# A nanobody against a YggU family protein from Blumeria

## The covered surface

The surface under this nanobody was made of helices and neighbouring loops of a YggU family protein from Blumeria. It offered an exposed tryptophan and other hydrophobic side chains, with lysines and glutamate among them.

The target sequence: MFTTPYRKISAIKYIGNRILLQCQIKTGVAMVRSGIISVSDDQVKIGVIAQPRDSEANSEVCRVLSELFKCPMSDVEIVRGHKSRVKRLAIMQIGVKWGDNVEKITTEIRNKLEQAVNK

The starting nanobody: QVQLVESGGGSAQPGGSLRLSCAVSGSIDNIQFVGWFRQAPGKQRELVARINAVLNLINYADSVKGRFTISRDNGWNTVYLQSNSLKPEDSAVYYCNVVALGRGGRGNDEYWGQGTQVTVSS

Co-folded model of the target and the binder:
């Protein structure tokens, strides 16, 4: 029986023209608590007003990220976990590659997310 | 209502420098990218330098790395391109470009200047 060890899921990845975020969604939060709740090494916790199983939760997650990264909703996609509290989100960064230093790029993405905590 | 107006173009000798400026008349909210493109006769418009305003990242075309520097003022009212060690191959019309999130969060708005000519003697 094959099992793949769970070792390399990072909260933030930058690949090509995409930002990939590993997110955990907390539903049913008050409006003042909606947005980025916390950023850890392996997940970005996002609060949304929508209730569990509300069809609006996915759209609200995408809206939170769209507003944070100043990009259209169409640039934000749930690539895994449409029906799960654990989701992988992709944010398209249309245009040219932002350099070869993935560590620096990832750090700037983390800084942006951390600056948005509780806002 | 929003206009981008380039200035600072002109003629230069090889090895010389020019500082291009792009003035934004009006206000642009939610800027994603600001940058400089160029187009030489018979060629496609190409990226020269671009700032990701959201992540504070800068990208340069390989042909200008180490010679050109993009910058901006604090309010994003003016974007600059310091163009050093100029070569005849840098001769082109240079365009300022801004990409911002459109009204209501729907799609992107792109703004282009009219361009400024840079001519480097061969």
């Amino acid at each position: 029986m094959f099992t793949t060890p769970y070792r390399k899921i990072s909260a933030i990845k930058y690949i090509g023209n995409r930002i990939l975020l590993q997110c955990q969604i907390k539903t049913g939060v008050a409006m003042v608590r909606s947005g980025i709740i916390s950023v850890s090494d392996d997940q970005v916790k996002i609060g949304v007003i929508a209730q569990p199983r509300d069809s609006e939760a996915n759209s609200e997650v995408c809206r939170v990220l769209s507003e944070l990264f100043k990009c259209p909703m169409s640039d934000v996609e749930i690539v895994r976990g449409h029906k799960s509290r654990v989701k992988r989100l992709a944010i398209m960064q249309i245009g040219v590659k932002w350099g070869d230093n993935v560590e620096k790029i990832t750090t700037e993405i983390r800084n942006k997310l951390e600056q948005a905590v509780n806002k | 209502q929003v206009q981008l107006v380039e200035s600072g173009g002109g003629s230069a000798q090889p090895g010389g420098s020019l500082r291009l400026s792009c003035a934004v008349s009006g206000s642009i909210d939610n800027i994603q990218f600001v940058g400089w493109f160029r187009q030489a006769p018979g060629k496609q418009r190409e990226l020269v330098a671009r700032i990701n305003a959201v992540l504070n990242l800068i990208n340069y075309a390989d042909s200008v790395k180490g010679r050109f520097t993009i910058s901006r003022d604090n309010g994003w009212n003016t974007v600059y391109l310091q163009s050093n060690s100029l070569k005849p191959e840098d001769s082109a019309v240079y365009y300022c470009n801004v990409v911002a999130l459109g009204r209501g969060g729907r799609g992107n708005d792109e703004y282009w200047g009219q361009g400024t000519q840079v001519t480097v003697s061969s």

All structures and binding outcomes here were computed rather than measured, with a model scoring each interface. Numbering runs sequentially along each chain, not by an antibody scheme.

At the start, the binder's F33, R50, N52, L57 and N59 surrounded the target's W98. In CDR2, V54 and L55 lay against the target's F69 and K112. CDR1 hydrogen-bonded to the target's K70 through N30 and Q32, while L101 and N108 of CDR3 rested on the target's P72. Each variant was built on the best design so far, the template, and compared with it.

## CDR1 and its neighbours

The first variant, I28T with I31L in CDR1, was predicted to be advantageous. Position 28 made no lasting contact before or after, and the new L31 only grazed the target's K70. The contacts did not explain the gain, but both swaps entered the template.

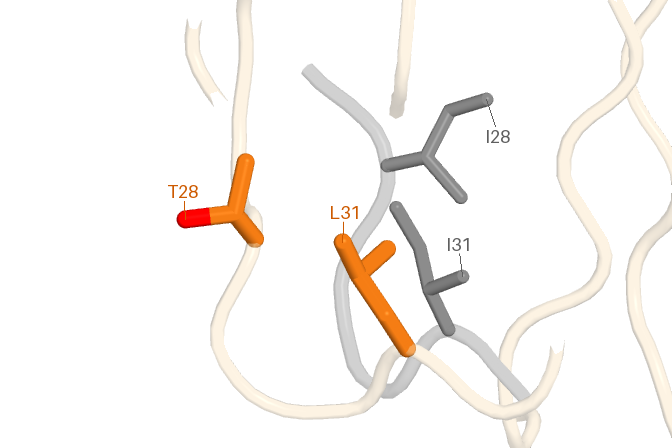
The I28T and I31L swaps, with no target residue near enough to draw, in the close-up colours of gray for old side chains, orange for new and blue for the target. The close-ups each come from a single predicted structure, whose polar contacts are dashed; the text follows the consensus of the predictions, so the two can differ.

For N30P, F33Y and R50T together, the predicted effect was strongly negative, and the model could not place the binder reliably. In the template, N30 had brushed the target's K70, F33 had packed on I94 and W98, and R50 had also lain against W98. Changing two neighbours of that tryptophan may have been too much, though proline could also have distorted CDR1.

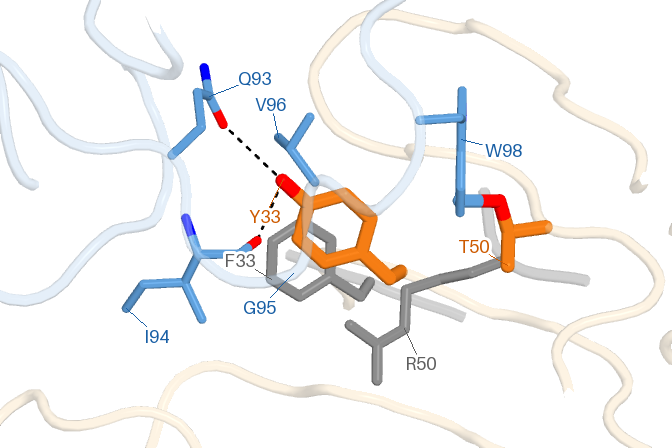
F33Y and R50T beside the target's Q93, I94, V96 and W98.

## CDR2 and the loop bearing W98

L55Y in CDR2, with G107A in CDR3, was far inferior by the score and gave no trustworthy complex. L55 had nestled among the target's F69, E108, I109 and K112, whereas G107 had only skimmed P72. A rigid ring may not have fitted where leucine did, but the glycine swap could also have been responsible.

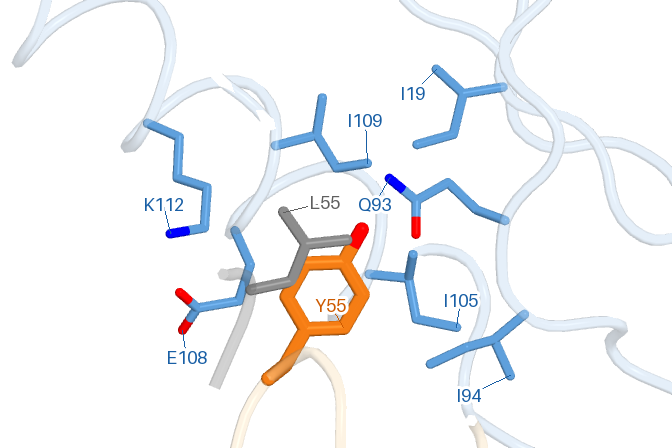
L55Y among the target's I105, E108, I109 and K112.

Pairing F33L with N52Q was predicted to be damaging. Leucine kept the contact with the target's I94 but lost W98. Glutamine gave up asparagine's hydrogen bond to the target's Q93 and its packing on W98, instead bonding to the I94 backbone and touching G95 and V96. Both positions had left the tryptophan, a plausible cause of the decline.

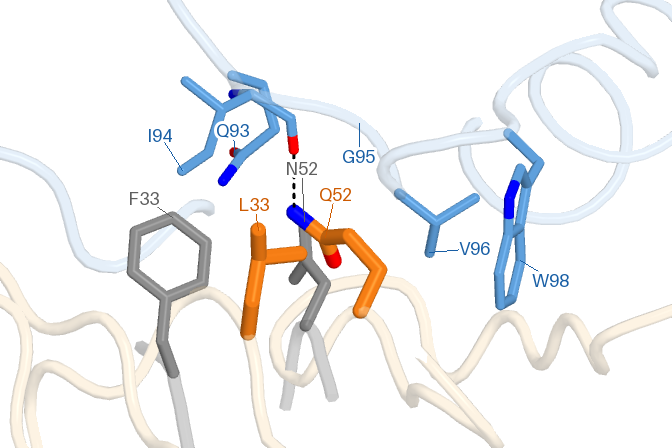
F33L and N52Q along the target's Q93 to V96 and W98.

F33A with N56D also had a negative predicted effect. The small alanine still touched the target's W98 but no longer reached I94. Position 56 stayed clear of the target, and the binder's L55 lost its packing on E108. Thinner hydrophobic cover, or a new negative charge near that glutamate, might have accounted for it.

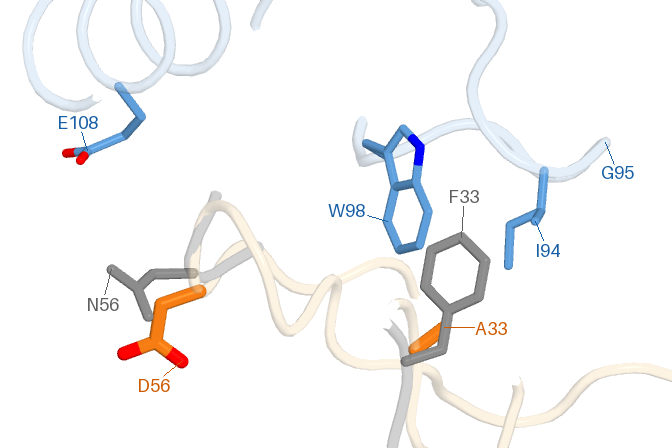
F33A and N56D with the target's I94, G95, W98 and E108.

The combination of F33R and N52G was predicted to be severely damaging, leaving the binder's position uncertain. It put a charge where phenylalanine had covered the target's I94 and W98, and removed the side chain that had bonded to Q93 and packed on W98.

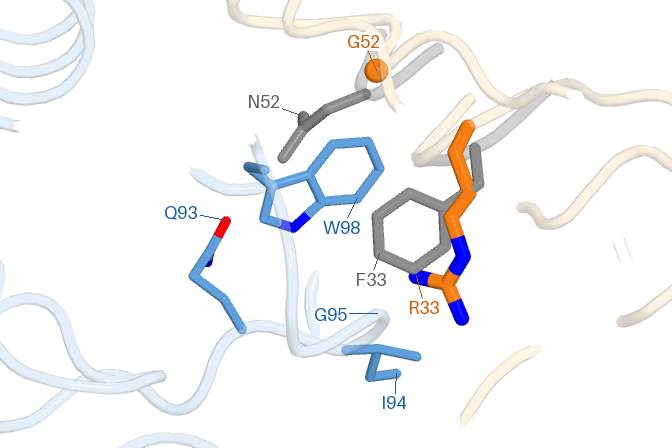
F33R and N52G, laid onto the earlier pose, near the target's Q93, I94 and W98.

## The CDR2 tip and the CDR3 edge

A variant carrying V54L, L55F and G107A was far inferior by the score, with no dependable docking. V54 had packed on the target's F69, K70 and K112, right beside L55. Both replacements were hydrophobic but larger, which suggested limited room, although G107A again clouded the reading.

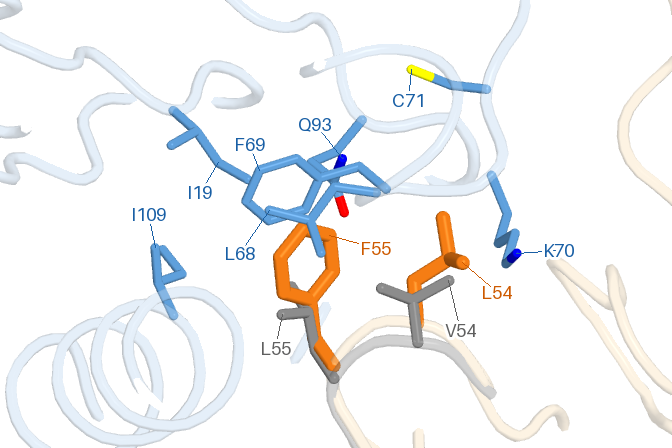
V54L and L55F, overlaid on the earlier pose, by the target's L68, F69, K70 and I109.

With I51K, L55H and G105F, the predicted effect was again heavily negative, and no credible arrangement emerged. The binder's I51 had hardly touched the target's W98, and G105 had made a backbone hydrogen bond with M73. Histidine brought a polar ring to leucine's largely greasy site, and lysine may have disturbed the nanobody's own packing. No single swap could be blamed.

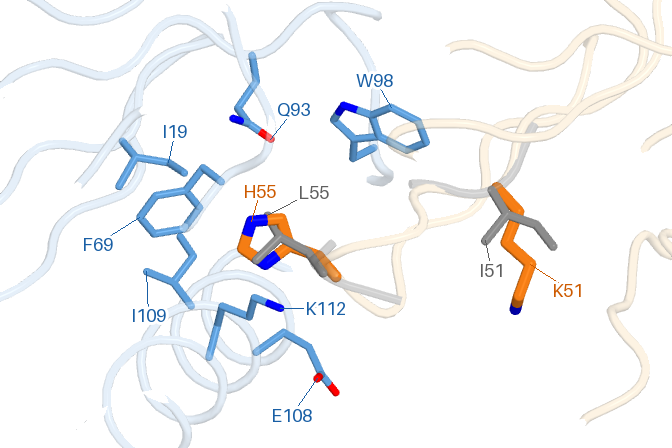
I51K and L55H, superimposed on the earlier pose, with the target's F69, W98, I109 and K112.

G105L with G107I, both in CDR3, was predicted to be very damaging, and the model settled on no convincing complex. These glycines had lain by the target's M73 and P72. Glycine allows backbone angles that branched residues resist, so at least one may have been needed for the loop's shape.

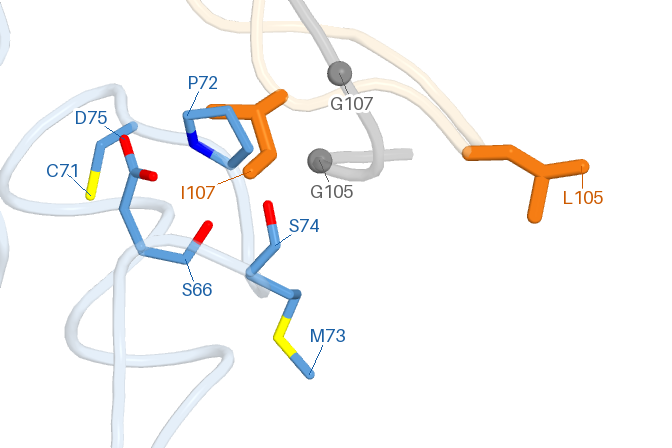
G105L and G107I, placed on the earlier pose, near the target's S66, P72 and M73.

N52T with G107V scored as far inferior too, without a reliable binding position. Threonine replaced the asparagine that had bridged the target's Q93 and W98, and valine probably stiffened the loop beside P72. Every variant that replaced G107 had fared badly, though none changed it alone.

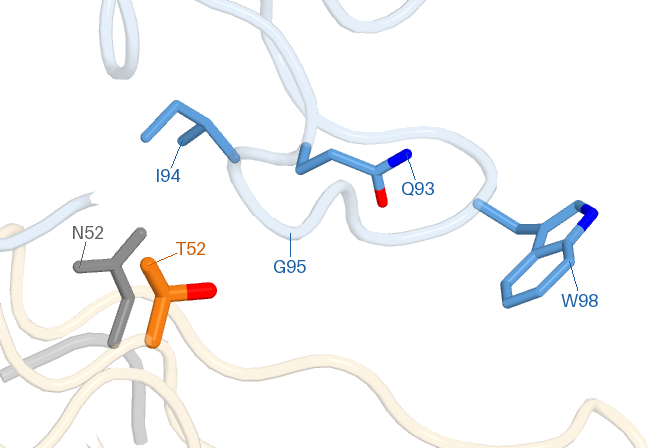
N52T facing the target's Q93, I94, G95 and W98.

## The rim and the patch at K70 to P72

The predicted effect of L31F in CDR1 with V99I in CDR3 was positive. Phenylalanine merely brushed the target's K70, as leucine had, and position 99 remained out of steady contact. The contacts offered no explanation, though better packing within the nanobody was conceivable. Both swaps were carried forward, and in this new template F33 lay on the target's V96 and W98.

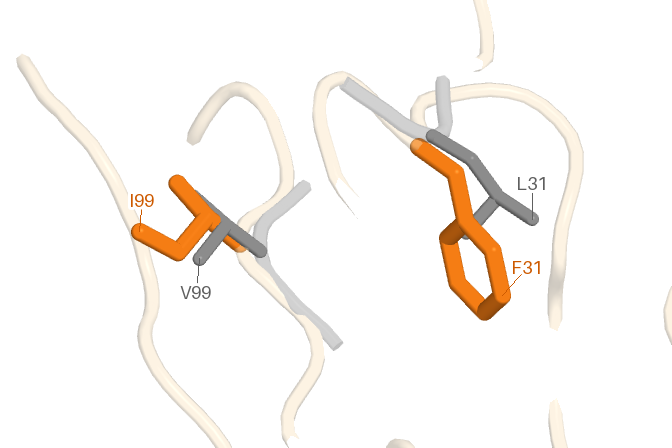
L31F and V99I, with no target residue close enough to be shown.

L101F with G105R was predicted to be highly damaging, and the docking became uncertain. L101 had fitted against the target's K70, C71 and P72, while G105 now only skimmed P72 and M73. The ring may have crowded leucine's site, or arginine's charge may have suited this edge poorly.

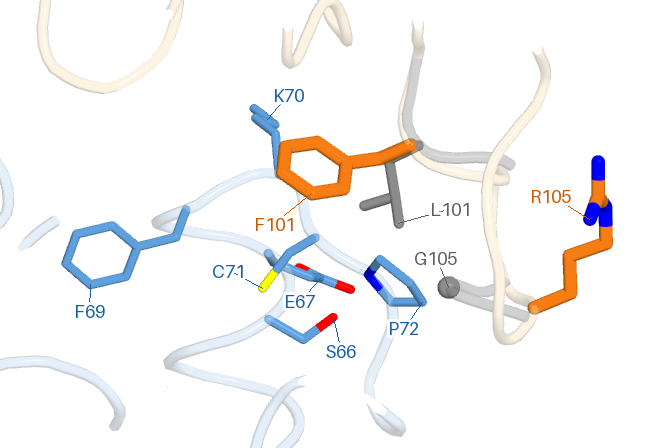
L101F and G105R, set on the earlier pose, beside the target's S66, E67, K70, C71 and P72.

L101F returned with F33M and I58F in a variant that was far inferior by the score and could not be placed with confidence. F33 had covered the target's V96 and W98, and I58 had only grazed W98. Two poor results sharing L101F cast suspicion on that swap without isolating it.

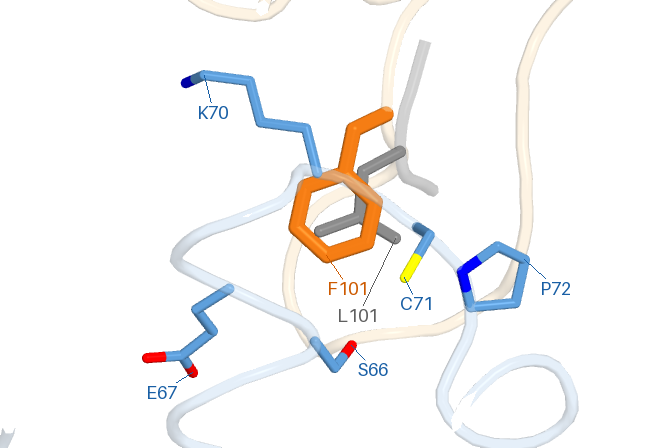
L101F against the target's K70, C71 and P72.

## Around W98 and along CDR3

I51W with N59I, both in CDR2, had a negative predicted effect. Position 51 still made only glancing contact with the target's W98. Isoleucine packed on V96 and W98, but could not replace asparagine's hydrogen bond to the K97 backbone, and the binder's L55 lost touch with K112. Losing the polar anchor may have outweighed the added hydrophobic surface.

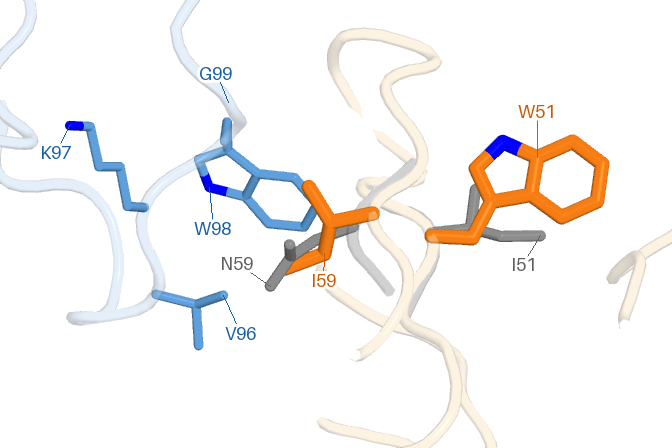
I51W and N59I near the target's V96, K97 and W98.

F33Y with N52V was predicted to be strongly damaging. Tyrosine hydrogen-bonded to the target's Q93 and the I94 backbone and packed on I94 and V96, but it left W98. Valine stayed on the tryptophan, as asparagine had. Meanwhile the binder's R50 lost W98 and Q32 lost C71, so the new bonds apparently did not repay the packing given up.

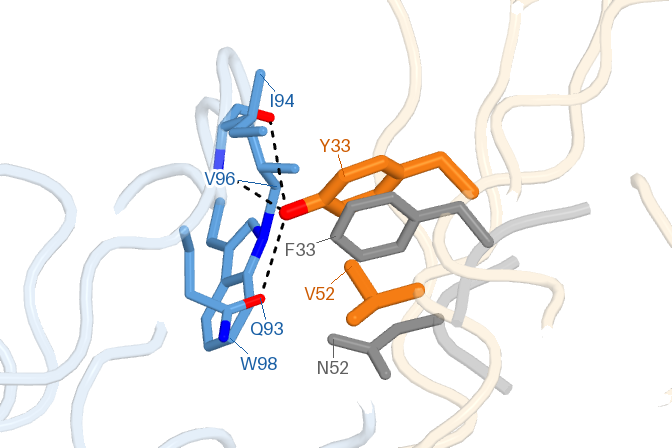
F33Y and N52V beside the target's Q93, I94, V96 and W98.

F33L, N52S and G105Y together were superior by the score, and all three were kept. Leucine held the target's V96 and W98, and the compact serine stayed on W98. Where glycine had hardly touched the target, tyrosine packed on R63, E67 and M73 and made a backbone hydrogen bond with M73. The binder's Q32 gained a bond to the K70 backbone, and R50 traded its W98 packing for a bond to the G95 backbone.

Tyrosine's broad ring and polar tip plausibly suited that partly charged patch, but the credit could not be divided. F33L had scored poorly beside N52Q on an earlier template, so its value probably depended on its surroundings.

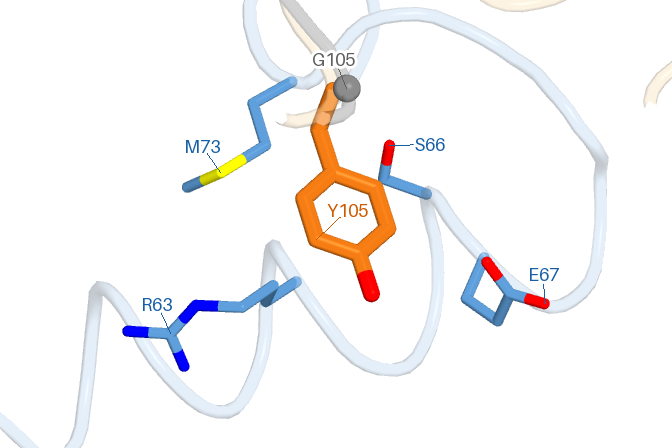
G105Y against the target's R63, S66, E67 and M73.

## What this target wants

That last variant was the best overall, far superior to the start by the score and with a confidently modelled interface. It carried I28T, I31F, F33L, N52S, V99I and G105Y.

The final sequence: QVQLVESGGGSAQPGGSLRLSCAVSGSTDNFQLVGWFRQAPGKQRELVARISAVLNLINYADSVKGRFTISRDNGWNTVYLQSNSLKPEDSAVYYCNVIALGRGYRGNDEYWGQGTQVTVSS

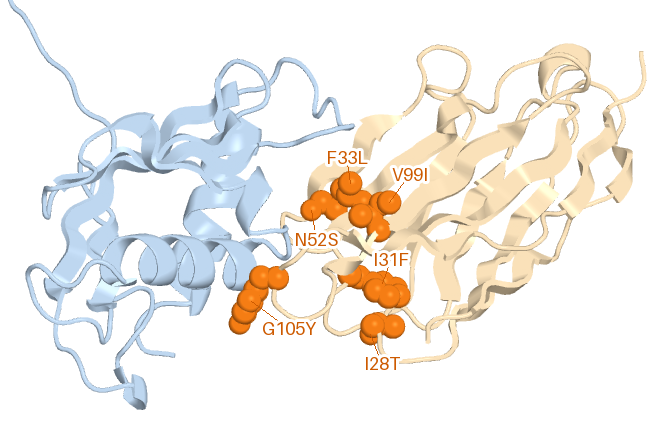
The final complex, with the target in pale blue, the binder in pale orange and side chains that differ from the start as orange spheres.

The predictions favored keeping the target's W98 covered, with leucine or phenylalanine at binder position 33, serine or asparagine at 52, and leucine at 57. They favored the aliphatic V54 and L55 against the target's F69 and K112, and L101 on K70 to P72. The polar Q32, R50 and N59 anchored the binder to the target's backbone, N30 bonded to K70, and Y105 extended the interface to R63, E67 and M73.

The predictions disfavored rings at binder positions 55 and 101, tyrosine or arginine at 33, losing N59, and replacing G107. Because swaps always came in groups, these remain inferences about combinations, and whether any design really binds is unknown.